The target was an Arf-GAP domain-containing protein from Mucorales, possibly a single domain of it.

Target sequence: MSDYKQLLLEIQKRPGNRLCFDCSAPNPQWASVSYGIFICLNCSGVHRSFGVHVSFVRSISMDKWLDDQIKKMDFGGNEKAKEFFEAQPDYSSNMTPSQKYHSRFATAYRQKLNAQATENETKQRPITRQTSTPKEHNEEEDFFTATIRSLQG

Starting minibinder: GISREQYRRLMREFNRAIREAKELVEEVADSPEIHEKAKRLLDAIMRLNGMAQRMVMEGIEISEARYRRVMRMIAQGREVVREIREEYRSQ

Predicted complex (target, then binder):
């Protein structure tokens, strides 16, 4: 059996997966496992800022992948996500990424894909709403400053 | 808030720093301690980029003061890339 990188490369050969789902940049090197989509570096940063409960981002080359994550990419893909989103009555090609991925149809797609990938779901998972409010906007600046200080020490 | 042009410049600077940090991680892969430093730097830059993108997605304008502060932090990150590379090559 090939490692997960070989499997991802084979999945990436499928129609639509060679262009970033959000901006069409060529040869995306990142993925949102939550939607089974391939995305570029810039768009991966956008997705990462949504929080893992909205979009879980992995690097094709630099992260380790679990079997269920590979299954989501296998069941999904850019073409299927595009078809699902564009069929929604409230979808517009002018939606911002925030509007798109916080929509009801994006939530529905995540749940559908997760169900397909975890066929034998055995545990409920409580939905806990954490504050994702703006009050936490300095946390990442502080983390950066502390990291730089540590690396230069 | 900052202009559209300032935002594009901010994103361009992030992309440059992230690319450089990724290249560093690959370059120093055979030195475990230095490799860990490079990965920590890349993670910090990625998280800072995520903060900026999240503000825009939530309709929170990036102030001029924050823009200048974040631009300085990106420059710091790029300087640390050079410092880690220098450490690696000097071993």
């Amino acid at each position: 059996m090939s490692d997960y990188k070989q499997l991802l490369l084979e999945i990436q050969k499928r129609p639509g997966n060679r262009l970033c789902f959000d901006c069409s940049a060529p040869n995306p090197q990142w993925a949102s496992v939550s939607y089974g989509i391939f995305i570029c570096l810039n768009c991966s940063g956008v997705h990462r800022s949504f929080g893992v409960h909205v979009s879980f981002v992995r690097s094709i080359s630099m992260d380790k992948w679990l079997d269920d994550q590979i299954k989501k990419m296998d069941f999904g893909g850019n073409e299927k996500a595009k078809e699902f989103f564009e069929a929604q009555p409230d979808y517009s090609s002018n939606m911002t990424p925030s509007q798109k991925y916080h929509s009801r149809f994006a939530t529905a797609y995540r749940q559908k894909l997760n169900a397909q990938a975890t066929e034998n779901e055995t545990k409920q998972r409580p939905i806990t709403r954490q504050t994702s409010t703006p009050k936490e906007h300095n946390e990442e600046e502080d983390f950066f400053t502390a990291t730089i200080r540590s690396l230069q020490g | 808030g900052i202009s559209r042009e300032q935002y594009r410049r901010l994103m361009r600077e992030f992309n440059r720093a992230i690319r450089e940090a990724k290249e560093l991680v690959e370059e120093v892969a055979d030195s475990p301690e230095i490799h860990e430093k490079a990965k920590r730097l890349l993670d910090a830059i990625m998280r800072l980029n995520g903060m900026a993108q999240r503000m825009v997605m939530e309709g929170i304008e990036i102030s001029e003061a924050r823009y200048r502060r974040v631009m300085r932090m990106i420059a710091q990150g790029r300087e640390v890339v050079r410092e880690i590379r220098e450490e690696y090559r000097s071993q």

All structures and binding outcomes here came from prediction, not measurement.

## Candidate 1: Ala44→Asp

Ala44, in binder helix 2, rested against target Phe143, Phe144 and Thr147. The Asp mutant was predicted to bind less avidly than the starting design, which remained the incumbent. No reliable pose emerged, probably because a carboxylate is costly to bury against aromatic rings.

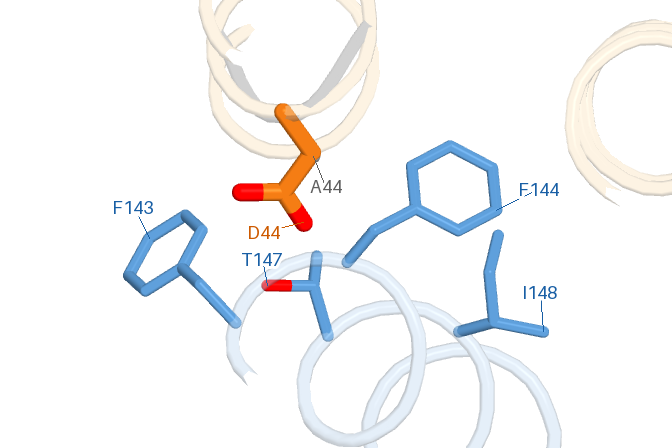
Ala44→Asp overlaid on the incumbent's pose near target Phe143, Phe144 and Thr147, with the old side chain gray, the new one orange and target residues blue. Throughout, dashed lines are the polar contacts of just the one model drawn; the text counts only contacts that most of the models share.

## Candidate 2: Ile18→Val, Val80→Tyr

Ile18 in helix 1 grazed target Leu41, while Val80 in helix 3 met target Ile148, Leu151 and Gln152. Relative to the incumbent, the pair weakened the predicted association. The complex could not be modelled confidently. Tyrosine may have crowded the patch, though neither mutation was tested alone.

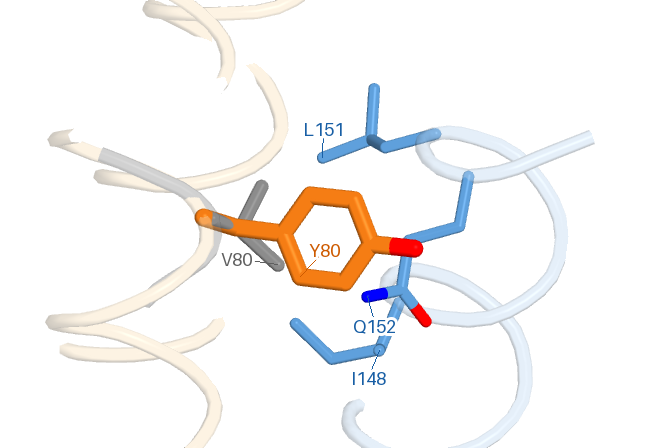
Val80→Tyr overlaid on the incumbent's pose near target Ile148, Leu151 and Gln152.

## Candidate 3: Leu42→Asp, Leu48→Trp

In helix 2, Leu42 had no consistent partner and Leu48 lay against target Glu141 and Phe144. This form was predicted to grip the target less tightly, and its placement was uncertain. Tryptophan may have been too bulky, or aspartate may have destabilized the helix.

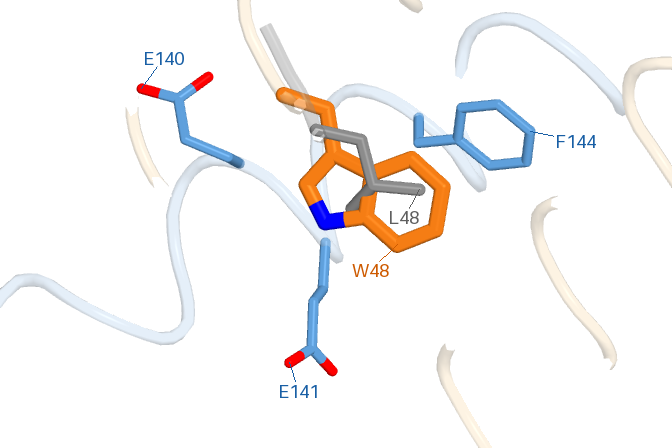
Leu48→Trp overlaid on the incumbent's pose near target Glu140, Glu141 and Phe144.

## Candidate 4: Asn15→Asp, Met46→Val

Asn15 in helix 1 made no lasting contact, and Met46 in helix 2 touched target Trp30. The result was a far tighter predicted binder and became the incumbent.

Asp15 lay against target Gly45 and formed a salt bridge with target Arg48. Val46 kept Trp30 and added target Met62. Binder Met11, Ile18 and Arg19 engaged target Arg48, Trp30 and the Asn42 backbone, respectively, although binder Arg47 lost target Glu140. Anchoring helix 1 probably drove the gain, but either mutation could have contributed.

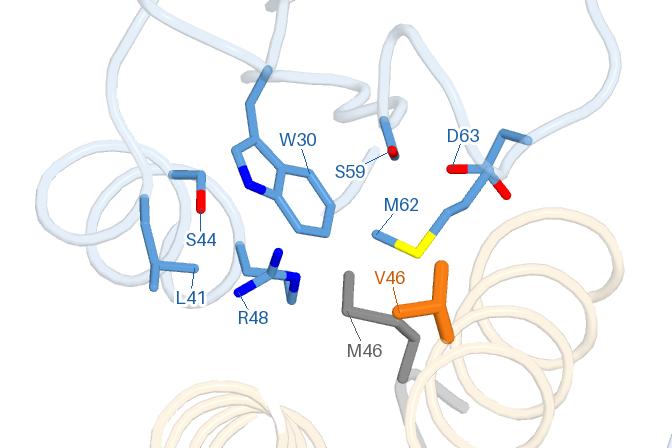
Met46→Val with target Trp30, Arg48 and Met62.

## Candidate 5: Tyr7→Ser

Tyr7 in helix 1 brushed target Arg48, Gly51 and Val52. In silico, serine looked like a downgrade. It made no stable contact, binder Met11 and Asn49 lost target Arg48, and binder Asp15 left target Gly45. The ring may have steadied these neighboring interactions.

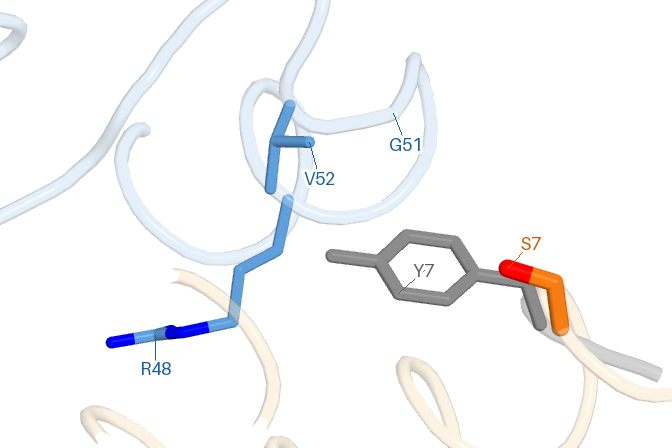
Tyr7→Ser with target Arg48, Gly51 and Val52.

## Candidate 6: Leu41→Arg, Glu58→Phe

In helix 2, Leu41 sat against target Leu151 and Glu58 just reached target Gln130. The mutant was expected to bind far less avidly than the incumbent. No dependable pose was found. Putting a charge into a leucine pairing was the likelier cause, though it was not isolated.

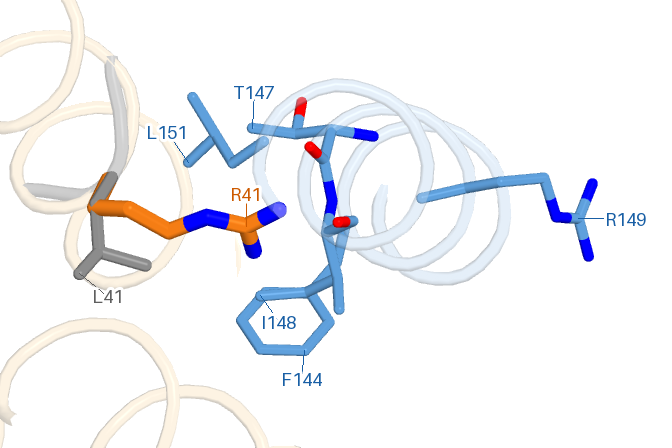
Leu41→Arg overlaid on the incumbent's pose near target Phe144, Ile148 and Leu151.

## Candidate 7: Met73→Lys

Met73 in helix 3 lay across target Glu141 and Phe144. Lysine strengthened the predicted association and was carried forward. It retained both contacts and added a salt bridge to Glu141. Its hydrocarbon stem apparently stood in for methionine while its amine complemented the acid.

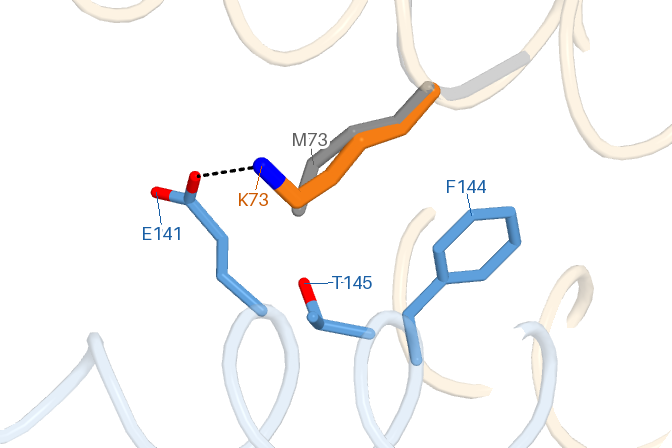
Met73→Lys with target Glu141, Phe144 and Thr145.

## Candidate 8: Arg40→Ala, Leu42→Lys

In helix 2, Arg40 hydrogen-bonded to target Ser150, and Leu42 now touched target Met62. The modelled grip of this form was much looser, with no trustworthy pose. Alanine could not supply the hydrogen bond and lysine put charge at a nonpolar contact, so either might have been responsible.

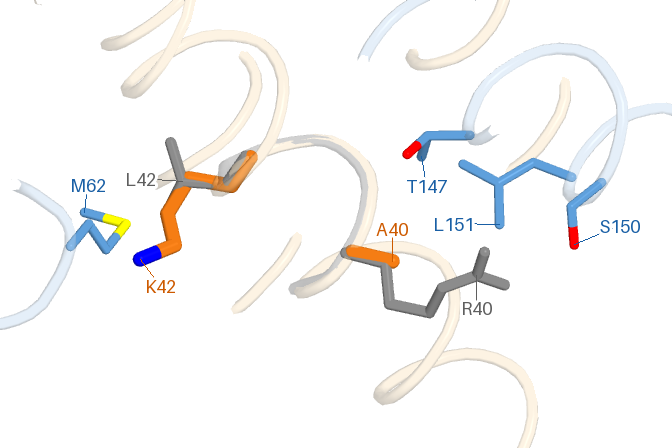
Arg40→Ala and Leu42→Lys overlaid on the incumbent's pose near target Met62 and Ser150.

## Candidate 9: Arg8→Tyr

Arg8 in helix 1 skimmed target Ser49. The mutant was computed to be a far looser binder than the incumbent. Tyr8 made only glancing contact with target Ser49, Phe50 and Gly51, and binder Arg19 stopped packing against target Asn42. These modest changes did not explain so large a drop.

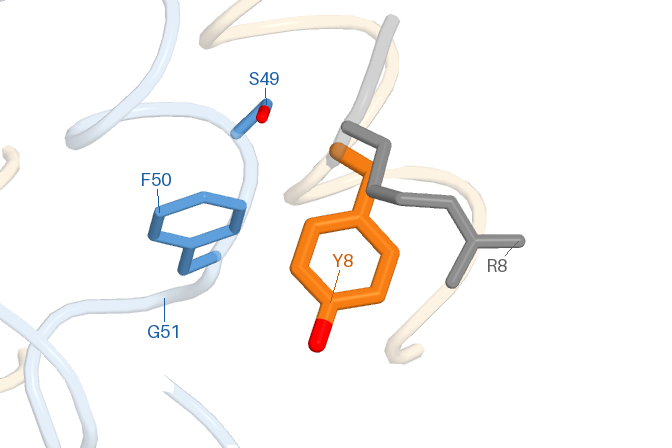
Arg8→Tyr with target Ser49, Phe50 and Gly51.

## Candidate 10: Met11→Gln, Arg54→Lys

Met11 in helix 1 leaned on target Arg48, while Arg54 in helix 2 sat near the like charge of target Arg58. Computationally, the pair looked like a major downgrade.

The pose shifted, and neither new residue held a contact. Binder Asp15, Ile18 and Arg19 lost their links to target Arg48, Trp30 and Asn42. Damage concentrated along helix 1 suggested, without proving, that Met11 mattered more.

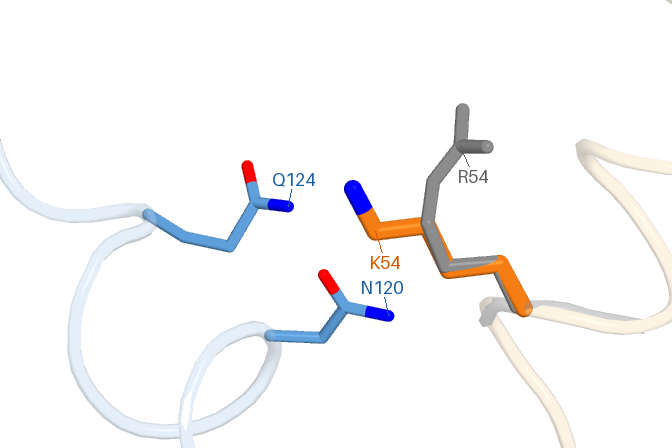
Arg54→Lys near target Asn120 and Gln124, with the earlier binder overlaid on the new pose.

## Candidate 11: Arg54→Glu

Arg54, still beside target Arg58, had its charge reversed. The mutant was predicted to bind far more avidly and became the incumbent. Glu54 only lightly touched target Phe56 and Arg58, so in this setting relief of repulsion seemed a likelier explanation than new packing.

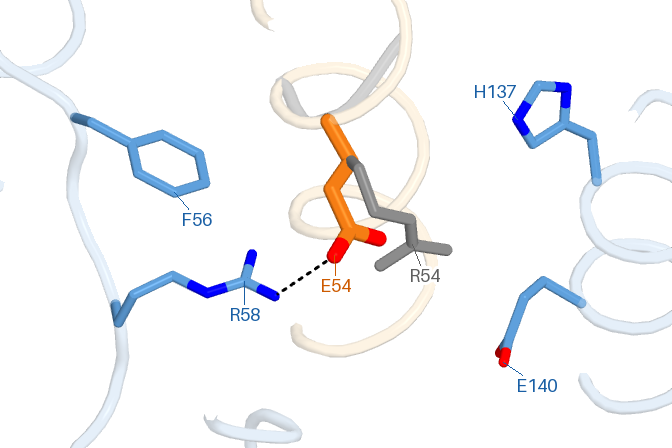
Arg54→Glu with target Phe56, Arg58, His137 and Glu140.

## Candidate 12: Met11→Asn, Arg66→Lys

Met11 rested on target Arg48, and Arg66 in helix 3 hydrogen-bonded to target Asn138 and formed a salt bridge with target Glu141. The mutations greatly weakened the predicted association.

Asn11 still touched Arg48 and hydrogen-bonded to its backbone. Lys66 kept both interactions and added the target His137 backbone. Binder Ala44 gained target Phe143, while binder Glu58 lost a hydrogen bond to target Ser132. The contacts left the decline unexplained, although a polar replacement for Met11 had again accompanied a loss.

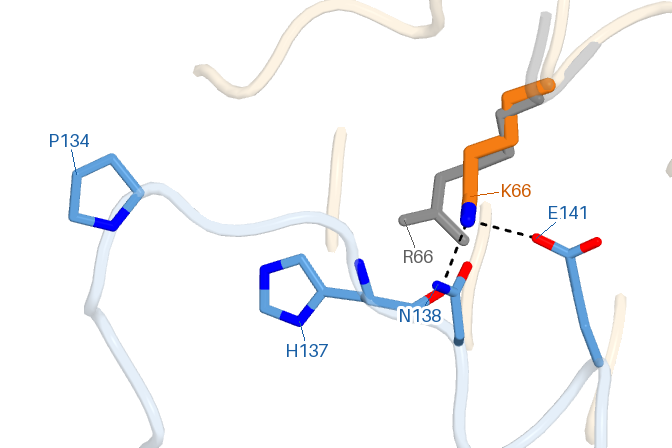
Arg66→Lys with target His137, Asn138 and Glu141.

## Candidate 13: Leu42→Arg, Asn49→Phe

In helix 2, Leu42 contacted target Met62 and Asn49 hydrogen-bonded to target Arg48. This form was predicted to grip far less tightly and could not be placed reliably. Phenylalanine could not preserve that hydrogen bond, and charge at binder position 42 was again a possible culprit.

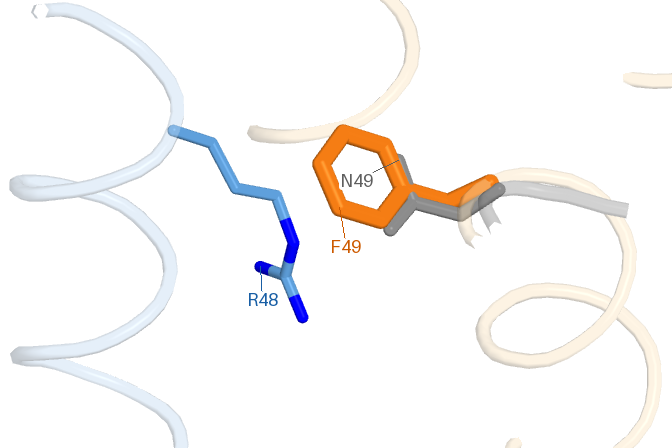
Asn49→Phe with target Arg48.

## Candidate 14: Asp43→Lys, Met57→Tyr

In helix 2, Asp43 grazed target Met62 and Phe143, and Met57 lay on target Val52 and Phe56. The result was a tighter predicted binder and replaced the incumbent.

Lys43 settled against Met62, and Tyr57 kept methionine's partners. Binder Ala44 contacted target Phe143, and binder Arg47 reached target Lys64 and Glu140. Binder Arg40 lost target Leu151, and binder Arg66 lost its hydrogen bond to target Asn138. Lysine's longer stem or tyrosine's ring may have improved the packing.

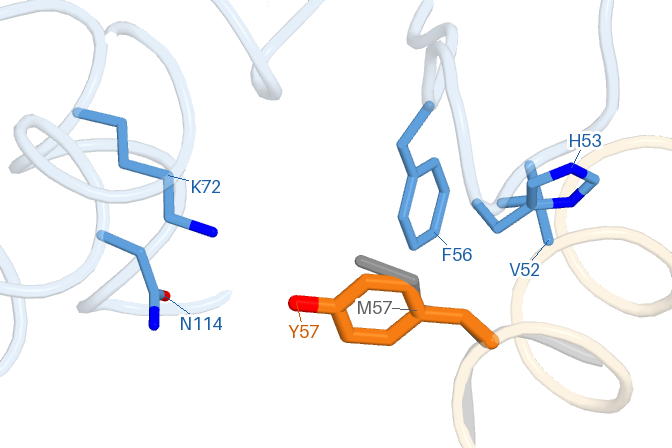
Met57→Tyr with target Val52, His53 and Phe56.

## Candidate 15: Val46→Met, Met51→Ala

In helix 2, Val46 touched target Trp30 and Met62, while Met51 spanned target His137, Glu140 and Glu141. In silico, this looked like a steep downgrade.

Met46 kept valine's partners, but Ala51 reached only Glu140. Binder Leu42 and Arg47 lost target Met62 and Lys64, despite new contacts from binder Gln53 and Arg66. Alanine probably left a gap, and methionine may have displaced its neighbors.

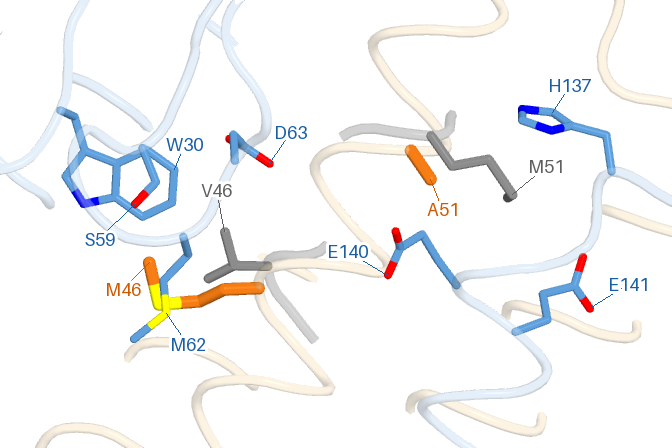
Val46→Met and Met51→Ala with target Trp30, Met62, His137, Glu140 and Glu141.

## Candidate 16: Glu54→Arg, Tyr57→Met

Glu54 now touched target Phe56 and formed a salt bridge with target Arg58, while Tyr57 covered target Val52 and Phe56. The double reversion was expected to bind about as avidly as the incumbent, which was retained.

Met57 kept the same partners, binder Lys43 gained target Phe143, and binder Glu58 stopped packing against target Ser132. Arg54 again faced Arg58 but also formed a salt bridge with target Glu140, perhaps offsetting the repulsion. Glutamate's advantage thus appeared to depend on context.

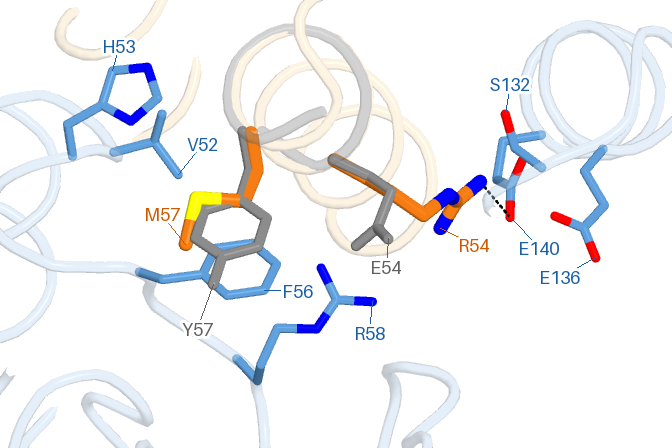
Glu54→Arg and Tyr57→Met with target Val52, Phe56, Arg58 and Glu140.

## Candidate 17: Arg82→Glu

Arg82 in helix 3 had no regular target partner. Glutamate left the predicted association essentially unaltered, and the incumbent stood. Glu82 also made no stable contact, consistent with a position outside the interface.

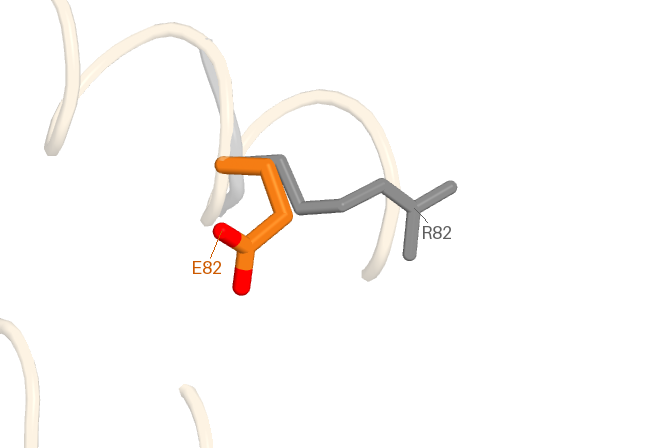
Arg82→Glu, with no target residue near enough to draw.

## What the predictions favored

Candidate 14 was the best design, with a confidently modelled interface and far stronger predicted binding than the start. It carried Asn15→Asp, Asp43→Lys, Met46→Val, Arg54→Glu, Met57→Tyr and Met73→Lys.

Final sequence: GISREQYRRLMREFDRAIREAKELVEEVADSPEIHEKAKRLLKAIVRLNGMAQEMVYEGIEISEARYRRVMRKIAQGREVVREIREEYRSQ

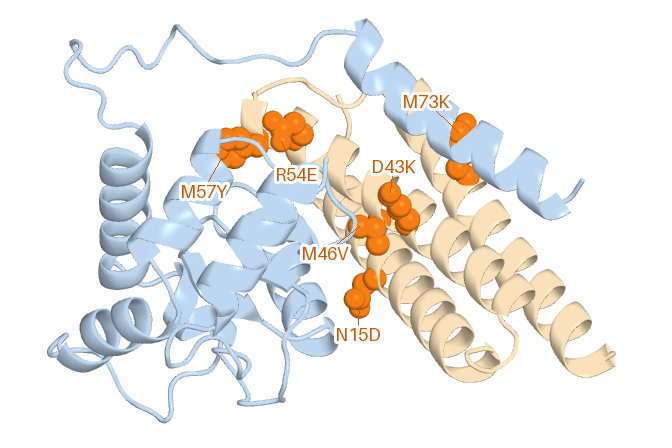
The final complex, with the target pale blue, the binder pale orange and side chains differing from the start as orange spheres.

Along the target helix running from Phe143 to Leu151, the predictions favored nonpolar binder residues of modest size: Leu41, Ala44, Leu48 and Val80. The acidic stretch beside it suited long or basic side chains, with binder Met51 across target Glu140 and Glu141, Arg47 paired with Glu140, and Arg66, Arg69 and Lys73 around Glu141.

On the other face, target Arg48 was best served by binder Asp15, Met11 and Asn49, apparently supported by Tyr7. Target Trp30 and Met62 suited packing from binder Ile18, Leu42, Val46 and the stem of Lys43. Target Val52 and Phe56 accepted tyrosine or methionine at binder position 57, and target Arg58 favored glutamate at binder position 54, though not in every background.

The predictions argued against aspartate at binder position 44 and against replacing Tyr7 with serine or Arg8 with tyrosine. Paired mutations gave less certain warnings against charge at binder positions 41 and 42, large aromatics at 48, 49 and 80, polar residues at 11, and trimming Arg40 or Met51.